Side-chain recognition between a helical minibinder and a DUF937 domain

The starting design is a 90-residue minibinder that lays two helices against a DUF937 domain-containing protein from Chloroflexota. Its Met22, Leu26, Leu74, Ile78 and Tyr81 cover a largely nonpolar helical face formed by the target's Val33, Trp34, Ala37, Val40 and Val41. Farther along the binder's first helix, polar residues meet a charged stretch of the target, from Glu69 to Lys73.

Target sequence: MDLNTQMPNIVDSVLPVVNSIIGGVMKSGDSGVWGKAREVVAIGEFLKNAPQYYGDNDLIRGIVDGLGEFDLKKIDLSAITVDGVLSQVTGLRGALDGLGQPGSDIKQFLYGLAEFVAKAAGGGLMGSGVKVSEGEAGYLKTLKTTLGL

Starting binder sequence: NNISEEEMEELKIIKKELEDIMEFLLDKIEHVNDRIEFVKKLIRENKGDKKKRKRLRRILRSLRRAKSDLIKQLKATIDQYEEVMAKMNQ

A model of the two together, with the target as the first chain:
Amino acid sequence: MDLNTQMPNIVDSVLPVVNSIIGGVMKSGDSGVWGKAREVVAIGEFLKNAPQYYGDNDLIRGIVDGLGEFDLKKIDLSAITVDGVLSQVTGLRGALDGLGQPGSDIKQFLYGLAEFVAKAAGGGLMGSGVKVSEGEAGYLKTLKTTLGL
Amino acid sequence: NNISEEEMEELKIIKKELEDIMEFLLDKIEHVNDRIEFVKKLIRENKGDKKKRKRLRRILRSLRRAKSDLIKQLKATIDQYEEVMAKMNQ
Repeated sequence: MDLNTQMPNIVDSVLPVVNSIIGGVMKSGDSGVWGKAREVVAIGEFLKNAPQYYGDNDLIRGIVDGLGEFDLKKIDLSAITVDGVLSQVTGLRGALDGLGQPGSDIKQFLYGLAEFVAKAAGGGLMGSGVKVSEGEAGYLKTLKTTLGL
Repeated sequence: NNISEEEMEELKIIKKELEDIMEFLLDKIEHVNDRIEFVKKLIRENKGDKKKRKRLRRILRSLRRAKSDLIKQLKATIDQYEEVMAKMNQ
């Protein structure tokens, strides 16, 4: 199968998993208006800086453009389970493994986003470092392994 | 240093006000996101109309600036909230 004809399908496959990954971060940490606010700021900062770190990767550009549709209202935290998120990530990983470097870049982008959002929620007292809650740390460790990173 | 009951009550009021502001800003960001997505849809649906696409892109840039400003306001509100929390824990 020609990988170039799969690129639009890959972006469409990744976008819903991004929402699930972010939902997993939110579910694994303390949630309230303060936590949601920090996470929204972190998502905004990460996406603003994404072109600087991921350059001209067309797949990641497509994903970032699609995430301009990111909407907390579409994340139903009551329906999200960490096991459900990891199942979606496992399903996506097979497609990403088949893409070589572009797939590896997407895995790093997904993990980097989750990590950045989790650190923002845990490190709110200015420059205290990059601490995450125990729940978020466990989630991030498992996400990294599931992505094959 | 002990915080008086009056000072603690004032901090609790400010904390609640900041929580309400964060909720308000989150809601406004969600509405701007919805408008951004709607404008992006219109741009996709008008590939043959250069004038309309150019106008829609100006609207999109304005919405993205508004979103960026709201995120900056949210970050400032978070900073204030964390200062209040720190005072309450002294």

The structures and binding effects described here are computed estimates, plausible but not measured. Each variant is compared with the reference, the best design up to that point, which is initially the starting design.

1. Replacing binder asparagine 33 with phenylalanine has a neutral predicted effect. A hydrogen bond to the backbone of target Phe70 gives way to ring packing against Glu69, Phe70 and Asp71 in the same loop. The trade appears even, and asparagine stays.

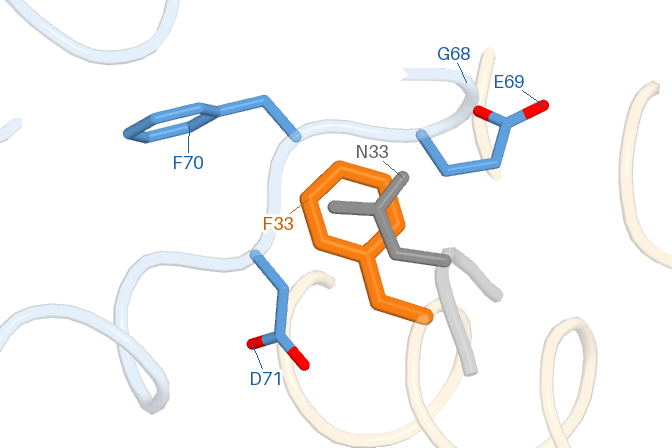
Asparagine 33 to phenylalanine beside target Glu69, Phe70 and Asp71, with the old side chain gray, the new one orange and target residues blue. Throughout, dashed lines are the polar contacts of just the one model drawn; the text follows the consensus of the predictions, so the two can differ.

2. For isoleucine 78 to aspartate, the predicted effect is strongly negative. Isoleucine, on the second helix, rests on target Ala37, Arg38 and Val41; with aspartate, the binder cannot be placed reliably. Burying a carboxylate against this mostly nonpolar patch probably costs too much lost hydration.

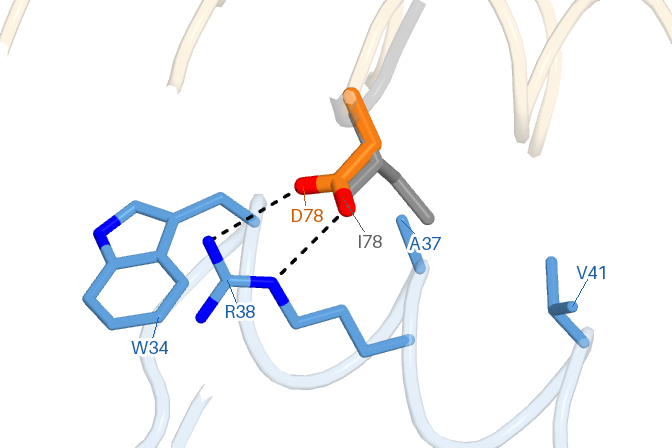
Isoleucine 78 to aspartate, with target Trp34, Ala37, Arg38 and Val41.

3. Changing glutamate 30 to lysine has a negative predicted effect. Glutamate lies against target Lys73, though near the like charge of Asp71. Lysine finds no lasting partner, perhaps because Lys73 repels it. Binder Lys40 gains a salt bridge to target Glu69, but the reference stands.

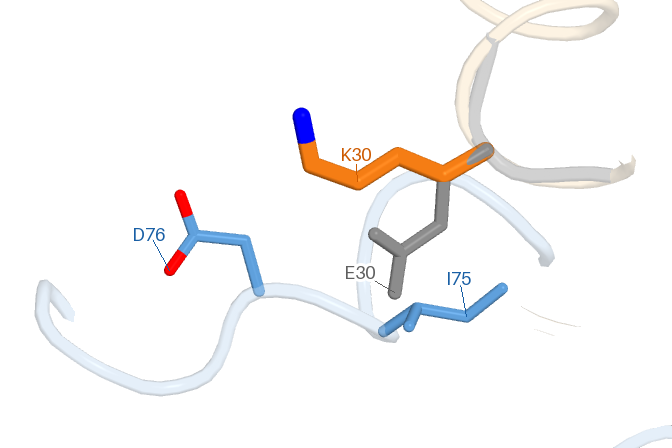
Glutamate 30 to lysine near target Ile75 and Asp76, with the old binder superimposed on the new pose.

4. The predicted effect of lysine 75 to glutamine is neutral. Glutamine still touches target Val41 but gives up the salt bridge to Glu45, while binder Asn33 and Lys40 pick up contacts with target Glu69. The lost ion pair seems dispensable or compensated. Lysine is retained.

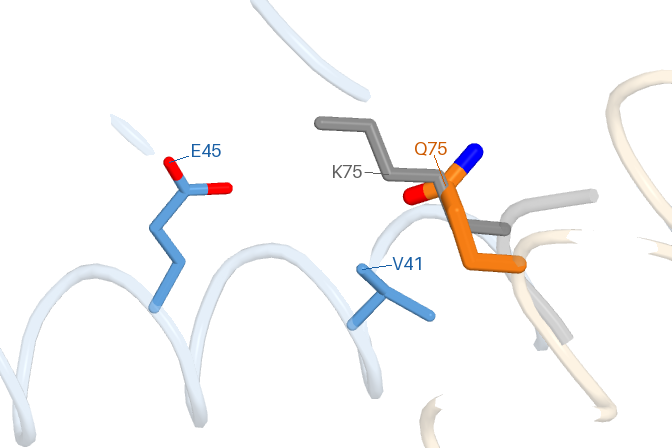
Lysine 75 to glutamine, with target Val41 and Glu45.

5. Aspartate 34 to methionine is also neutral in predicted effect. Aspartate pairs with target Lys73 but sits near Asp71, so removing it probably removes both attraction and repulsion. Methionine settles on nothing, while binder Glu30 takes over the bridge to Lys73 and binder Lys40 pairs with target Glu69. The replacement is not kept.

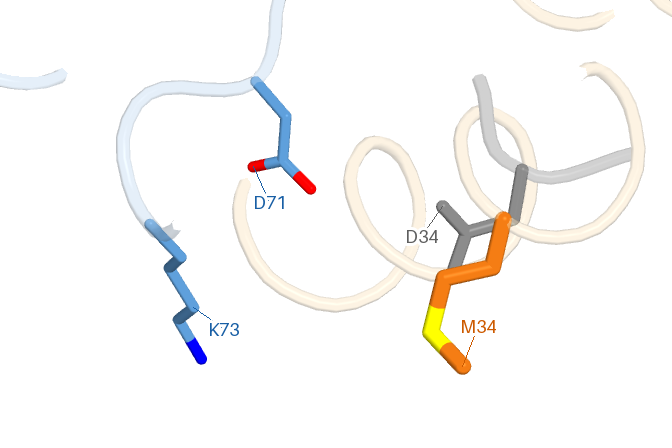
Aspartate 34 to methionine, with target Asp71 and Lys73.

6. With arginine 44 changed to leucine, the predicted effect is negligible. Neither side chain, on the first helix, makes persistent contact with the target, which likely explains the indifference. Arginine remains.

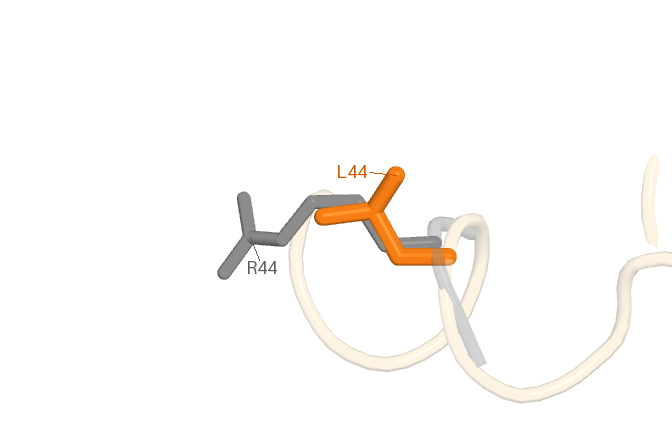
Arginine 44 to leucine, with the old binder superimposed on the new pose and no target residue near enough to show.

7. Isoleucine 78 to arginine has a strongly negative predicted effect. The snug contact with target Ala37, Arg38 and Val41 is again replaced by an uncertain binding arrangement. Since both charge signs fare badly, the site appears to need a nonpolar occupant, and isoleucine stays.

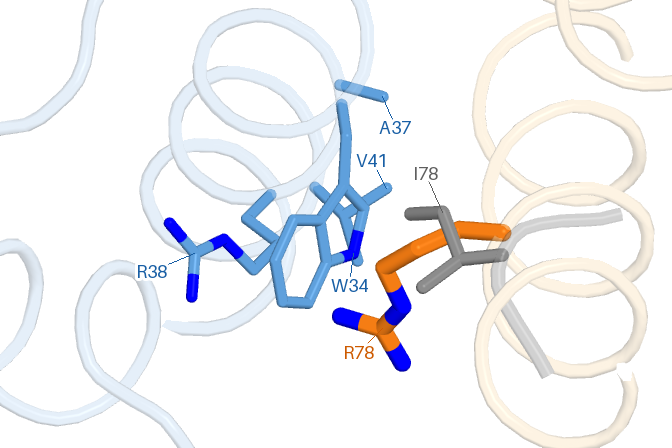
Isoleucine 78 to arginine, with target Trp34, Ala37, Arg38 and Val41.

8. For tyrosine 81 to glutamate, the predicted effect is negative. Both residues touch target Trp34, but a carboxylate is presumably a poorer cover for an indole than a ring is. Binder Glu82 also loses its hydrogen bond to Trp34 while gaining a bridge to target Arg38, and binder Lys75 parts from target Glu45. Tyrosine is retained.

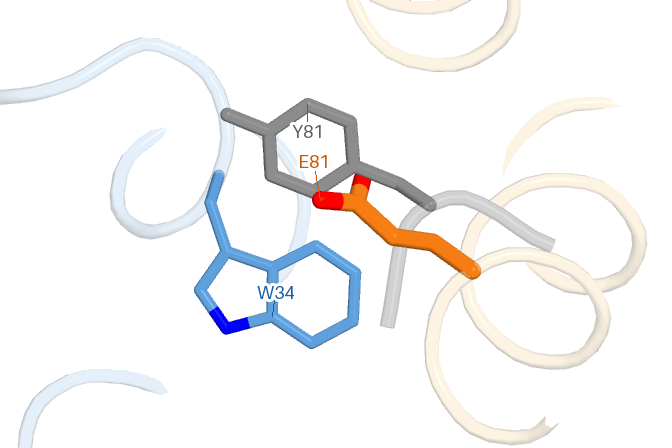
Tyrosine 81 to glutamate, with target Trp34.

9. Replacing leucine 26 with phenylalanine gives a negative predicted effect. Leucine, on the first helix, contacts target Ala37 and Val40. The ring keeps Ala37 but leaves Val40 for Val33 and Lys36, apparently a poorer fit in this setting, even though binder Glu82 gains a bridge to target Arg38. The variant is set aside.

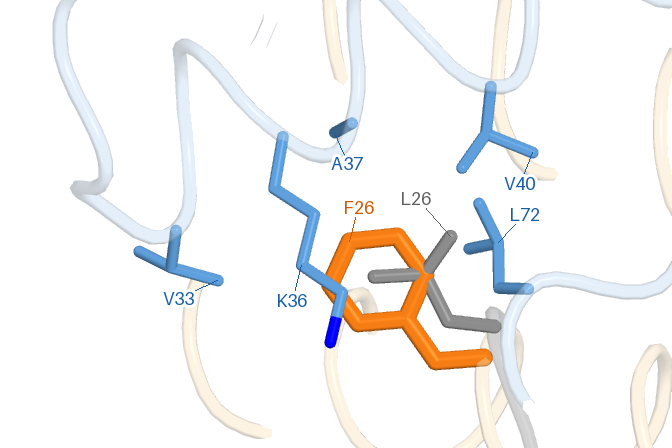
Leucine 26 to phenylalanine, with target Val33, Lys36, Ala37, Val40 and Leu72.

10. The predicted effect of isoleucine 78 to valine is neutral. The shorter side chain holds target Ala37 and Arg38 but no longer reaches Val41. Binder Lys75 loses its bridge to target Glu45, and binder Lys40 gains one to Glu69. Nonpolar character seems to matter more here than exact length. The reference is unchanged.

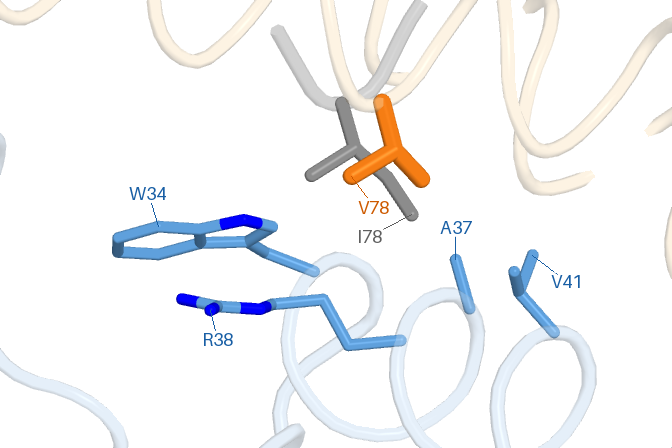
Isoleucine 78 to valine, with target Trp34, Ala37, Arg38 and Val41.

11. Glutamate 82 to asparagine is negative in predicted effect. Glutamate, late in the second helix, hydrogen-bonds to target Trp34 and lies against both Trp34 and Leu125. Asparagine preserves only the hydrogen bond, suggesting that reach or charge also matters. Binder Lys40 again pairs with target Glu69, but the variant is dropped.

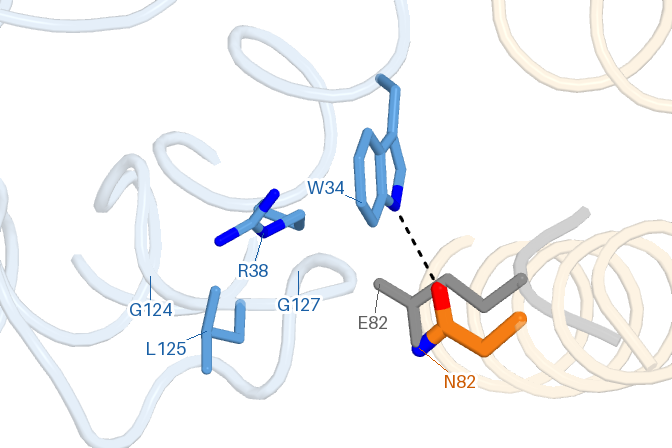
Glutamate 82 to asparagine, with target Trp34, Arg38 and Leu125.

12. When lysine 67 becomes tyrosine, the predicted effect is positive. Lysine, on the second helix, has no regular partner. Tyrosine lies against target Glu69 and Phe70 and hydrogen-bonds to the Phe70 backbone, its ring and hydroxyl plausibly securing the loop. Binder Leu26 now reaches target Leu72, binder Asn33 touches target Glu69 and bonds to Asp71, and binder Asp34 is no longer close to Asp71. This variant becomes the reference.

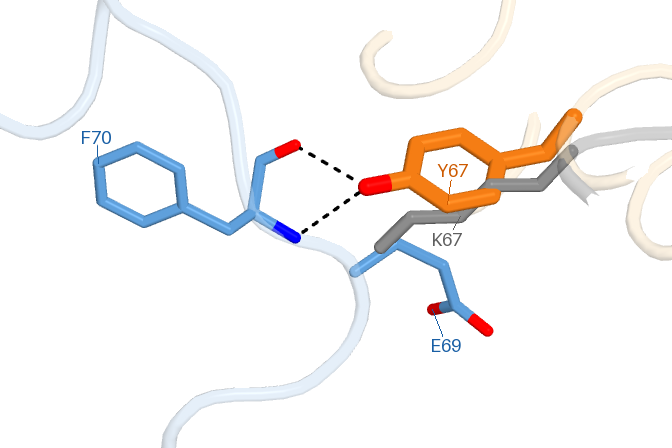
Lysine 67 to tyrosine, with target Glu69 and Phe70.

13. Alanine 86 to tyrosine has a neutral predicted effect. Near the binder's end, alanine only grazes target Met126, and tyrosine merely brushes Leu125 and Met126. Although binder Glu23 gains contact with target Val33, the ring seems too peripheral to contribute, and it is not adopted.

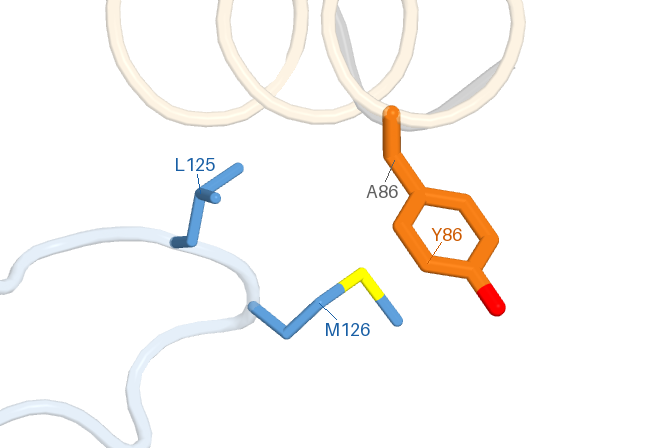
Alanine 86 to tyrosine, with target Leu125 and Met126.

14. For leucine 26 to phenylalanine, now alongside Tyr67, the predicted effect is positive. The ring again trades target Val40 for Val33 and Lys36 and keeps Ala37, but this time it also contacts Leu72. Binder Glu23 meets target Val33, and binder Asp27 pairs with target Lys73. Near target Asp71, repulsion shifts from binder Glu30 to Asp34, and binder Asn33 loses its new loop contacts. Only Tyr67 distinguishes this variant from variant 9, so it probably brings Leu72 within the ring's reach. Phe26 joins the reference.

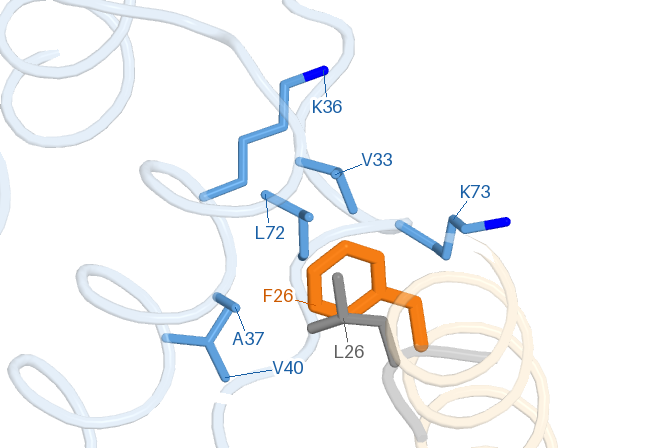
Leucine 26 to phenylalanine, with target Val33, Lys36, Ala37, Val40, Leu72 and Lys73.

15. Changing tyrosine 81 to phenylalanine is neutral in predicted effect. Either ring rests on target Trp34. Together with the glutamate variant, this suggests that the aromatic surface matters and the hydroxyl adds little. Tyrosine stays.

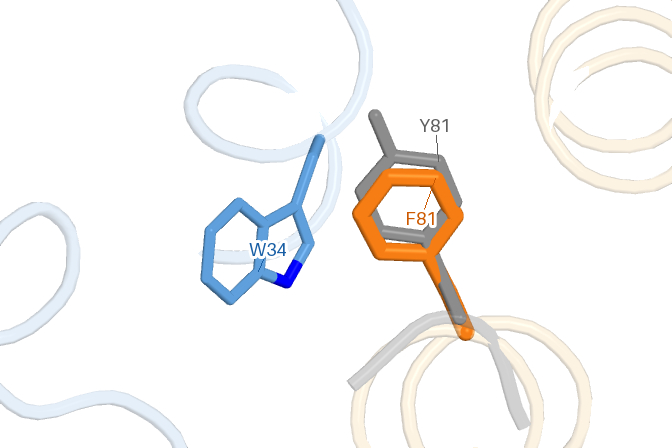
Tyrosine 81 to phenylalanine, with target Trp34.

16. The predicted effect of glutamate 30 to serine is positive. Glutamate presses against target Asp71 and Lys73; serine keeps the Lys73 contact and hydrogen-bonds to Asp71. A small neutral donor seems to suit these opposite charges better than either glutamate or lysine. Binder Asn33 regains its bond to Asp71, and binder Met85 meets target Leu125. Ser30 is carried forward.

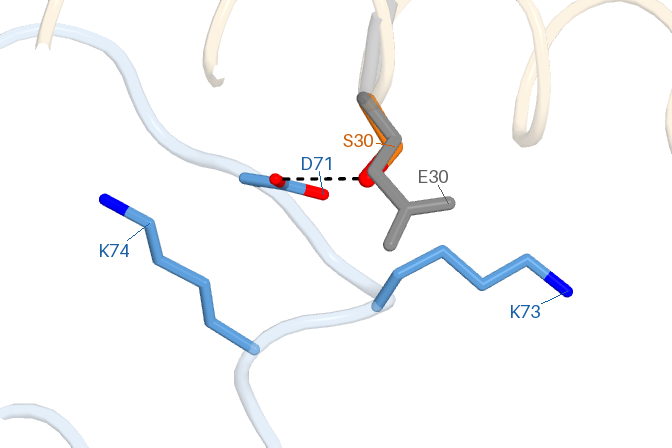
Glutamate 30 to serine, with target Asp71, Lys73 and Lys74.

17. Glutamate 82 to methionine has a strongly negative predicted effect. In this reference, glutamate lies against target Trp34, hydrogen-bonds to it and forms a salt bridge with Arg38. Methionine retains the packing alone. As asparagine also falls short, the site appears to need length and polar chemistry together, and glutamate is kept.

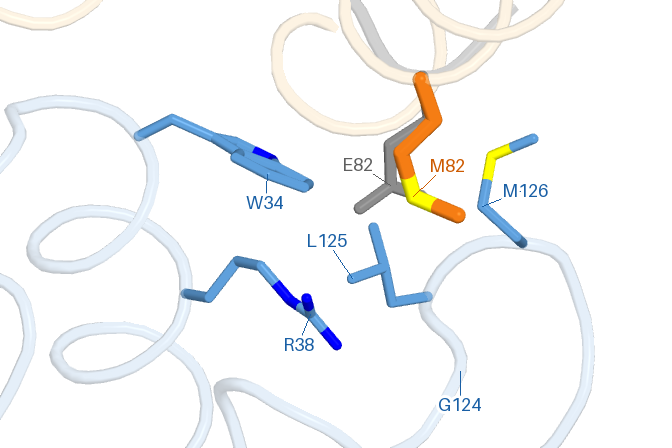
Glutamate 82 to methionine, with target Trp34, Arg38 and Leu125.

The best design overall is variant 16, which combines lysine 67 to tyrosine, leucine 26 to phenylalanine and glutamate 30 to serine. It is predicted to bind far better than the starting design, with a confidently modelled interface.

Final binder sequence: NNISEEEMEELKIIKKELEDIMEFLFDKISHVNDRIEFVKKLIRENKGDKKKRKRLRRILRSLRRAYSDLIKQLKATIDQYEEVMAKMNQ

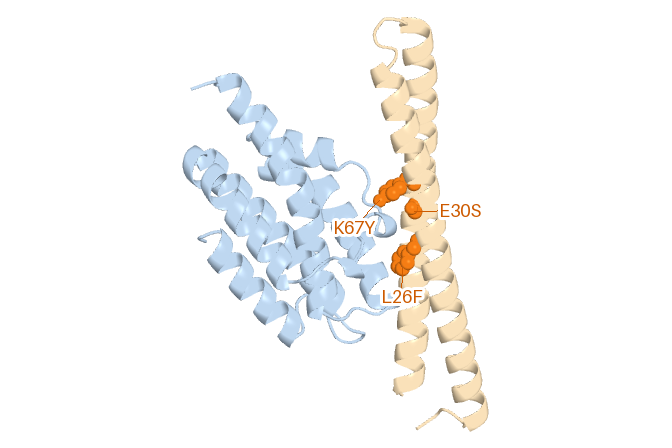
The final complex, with the target pale blue, the binder pale orange and the side chains that differ from the start shown as orange spheres.

On the target's helical face, the predictions favor nonpolar cover, supplied here by binder Met22, Phe26, Leu74 and Ile78. Position 78 needs a compact aliphatic side chain, either isoleucine or valine. Target Trp34 is best served by an aromatic ring at binder position 81 and a glutamate at 82, which can also pair with target Arg38.

Along the target's stretch from Glu69 to Lys73, the predictions favor tyrosine at binder position 67 to engage the Phe70 backbone and serine at 30 to bond with Asp71. Phenylalanine at 26 is preferred only with Tyr67 present, when it also reaches target Leu72.

The predictions argue against charge at binder position 78, glutamate at 81, lysine at 30, and asparagine or methionine at 82. The replacements tried at 33, 34, 44, 75 and 86 make little predicted difference.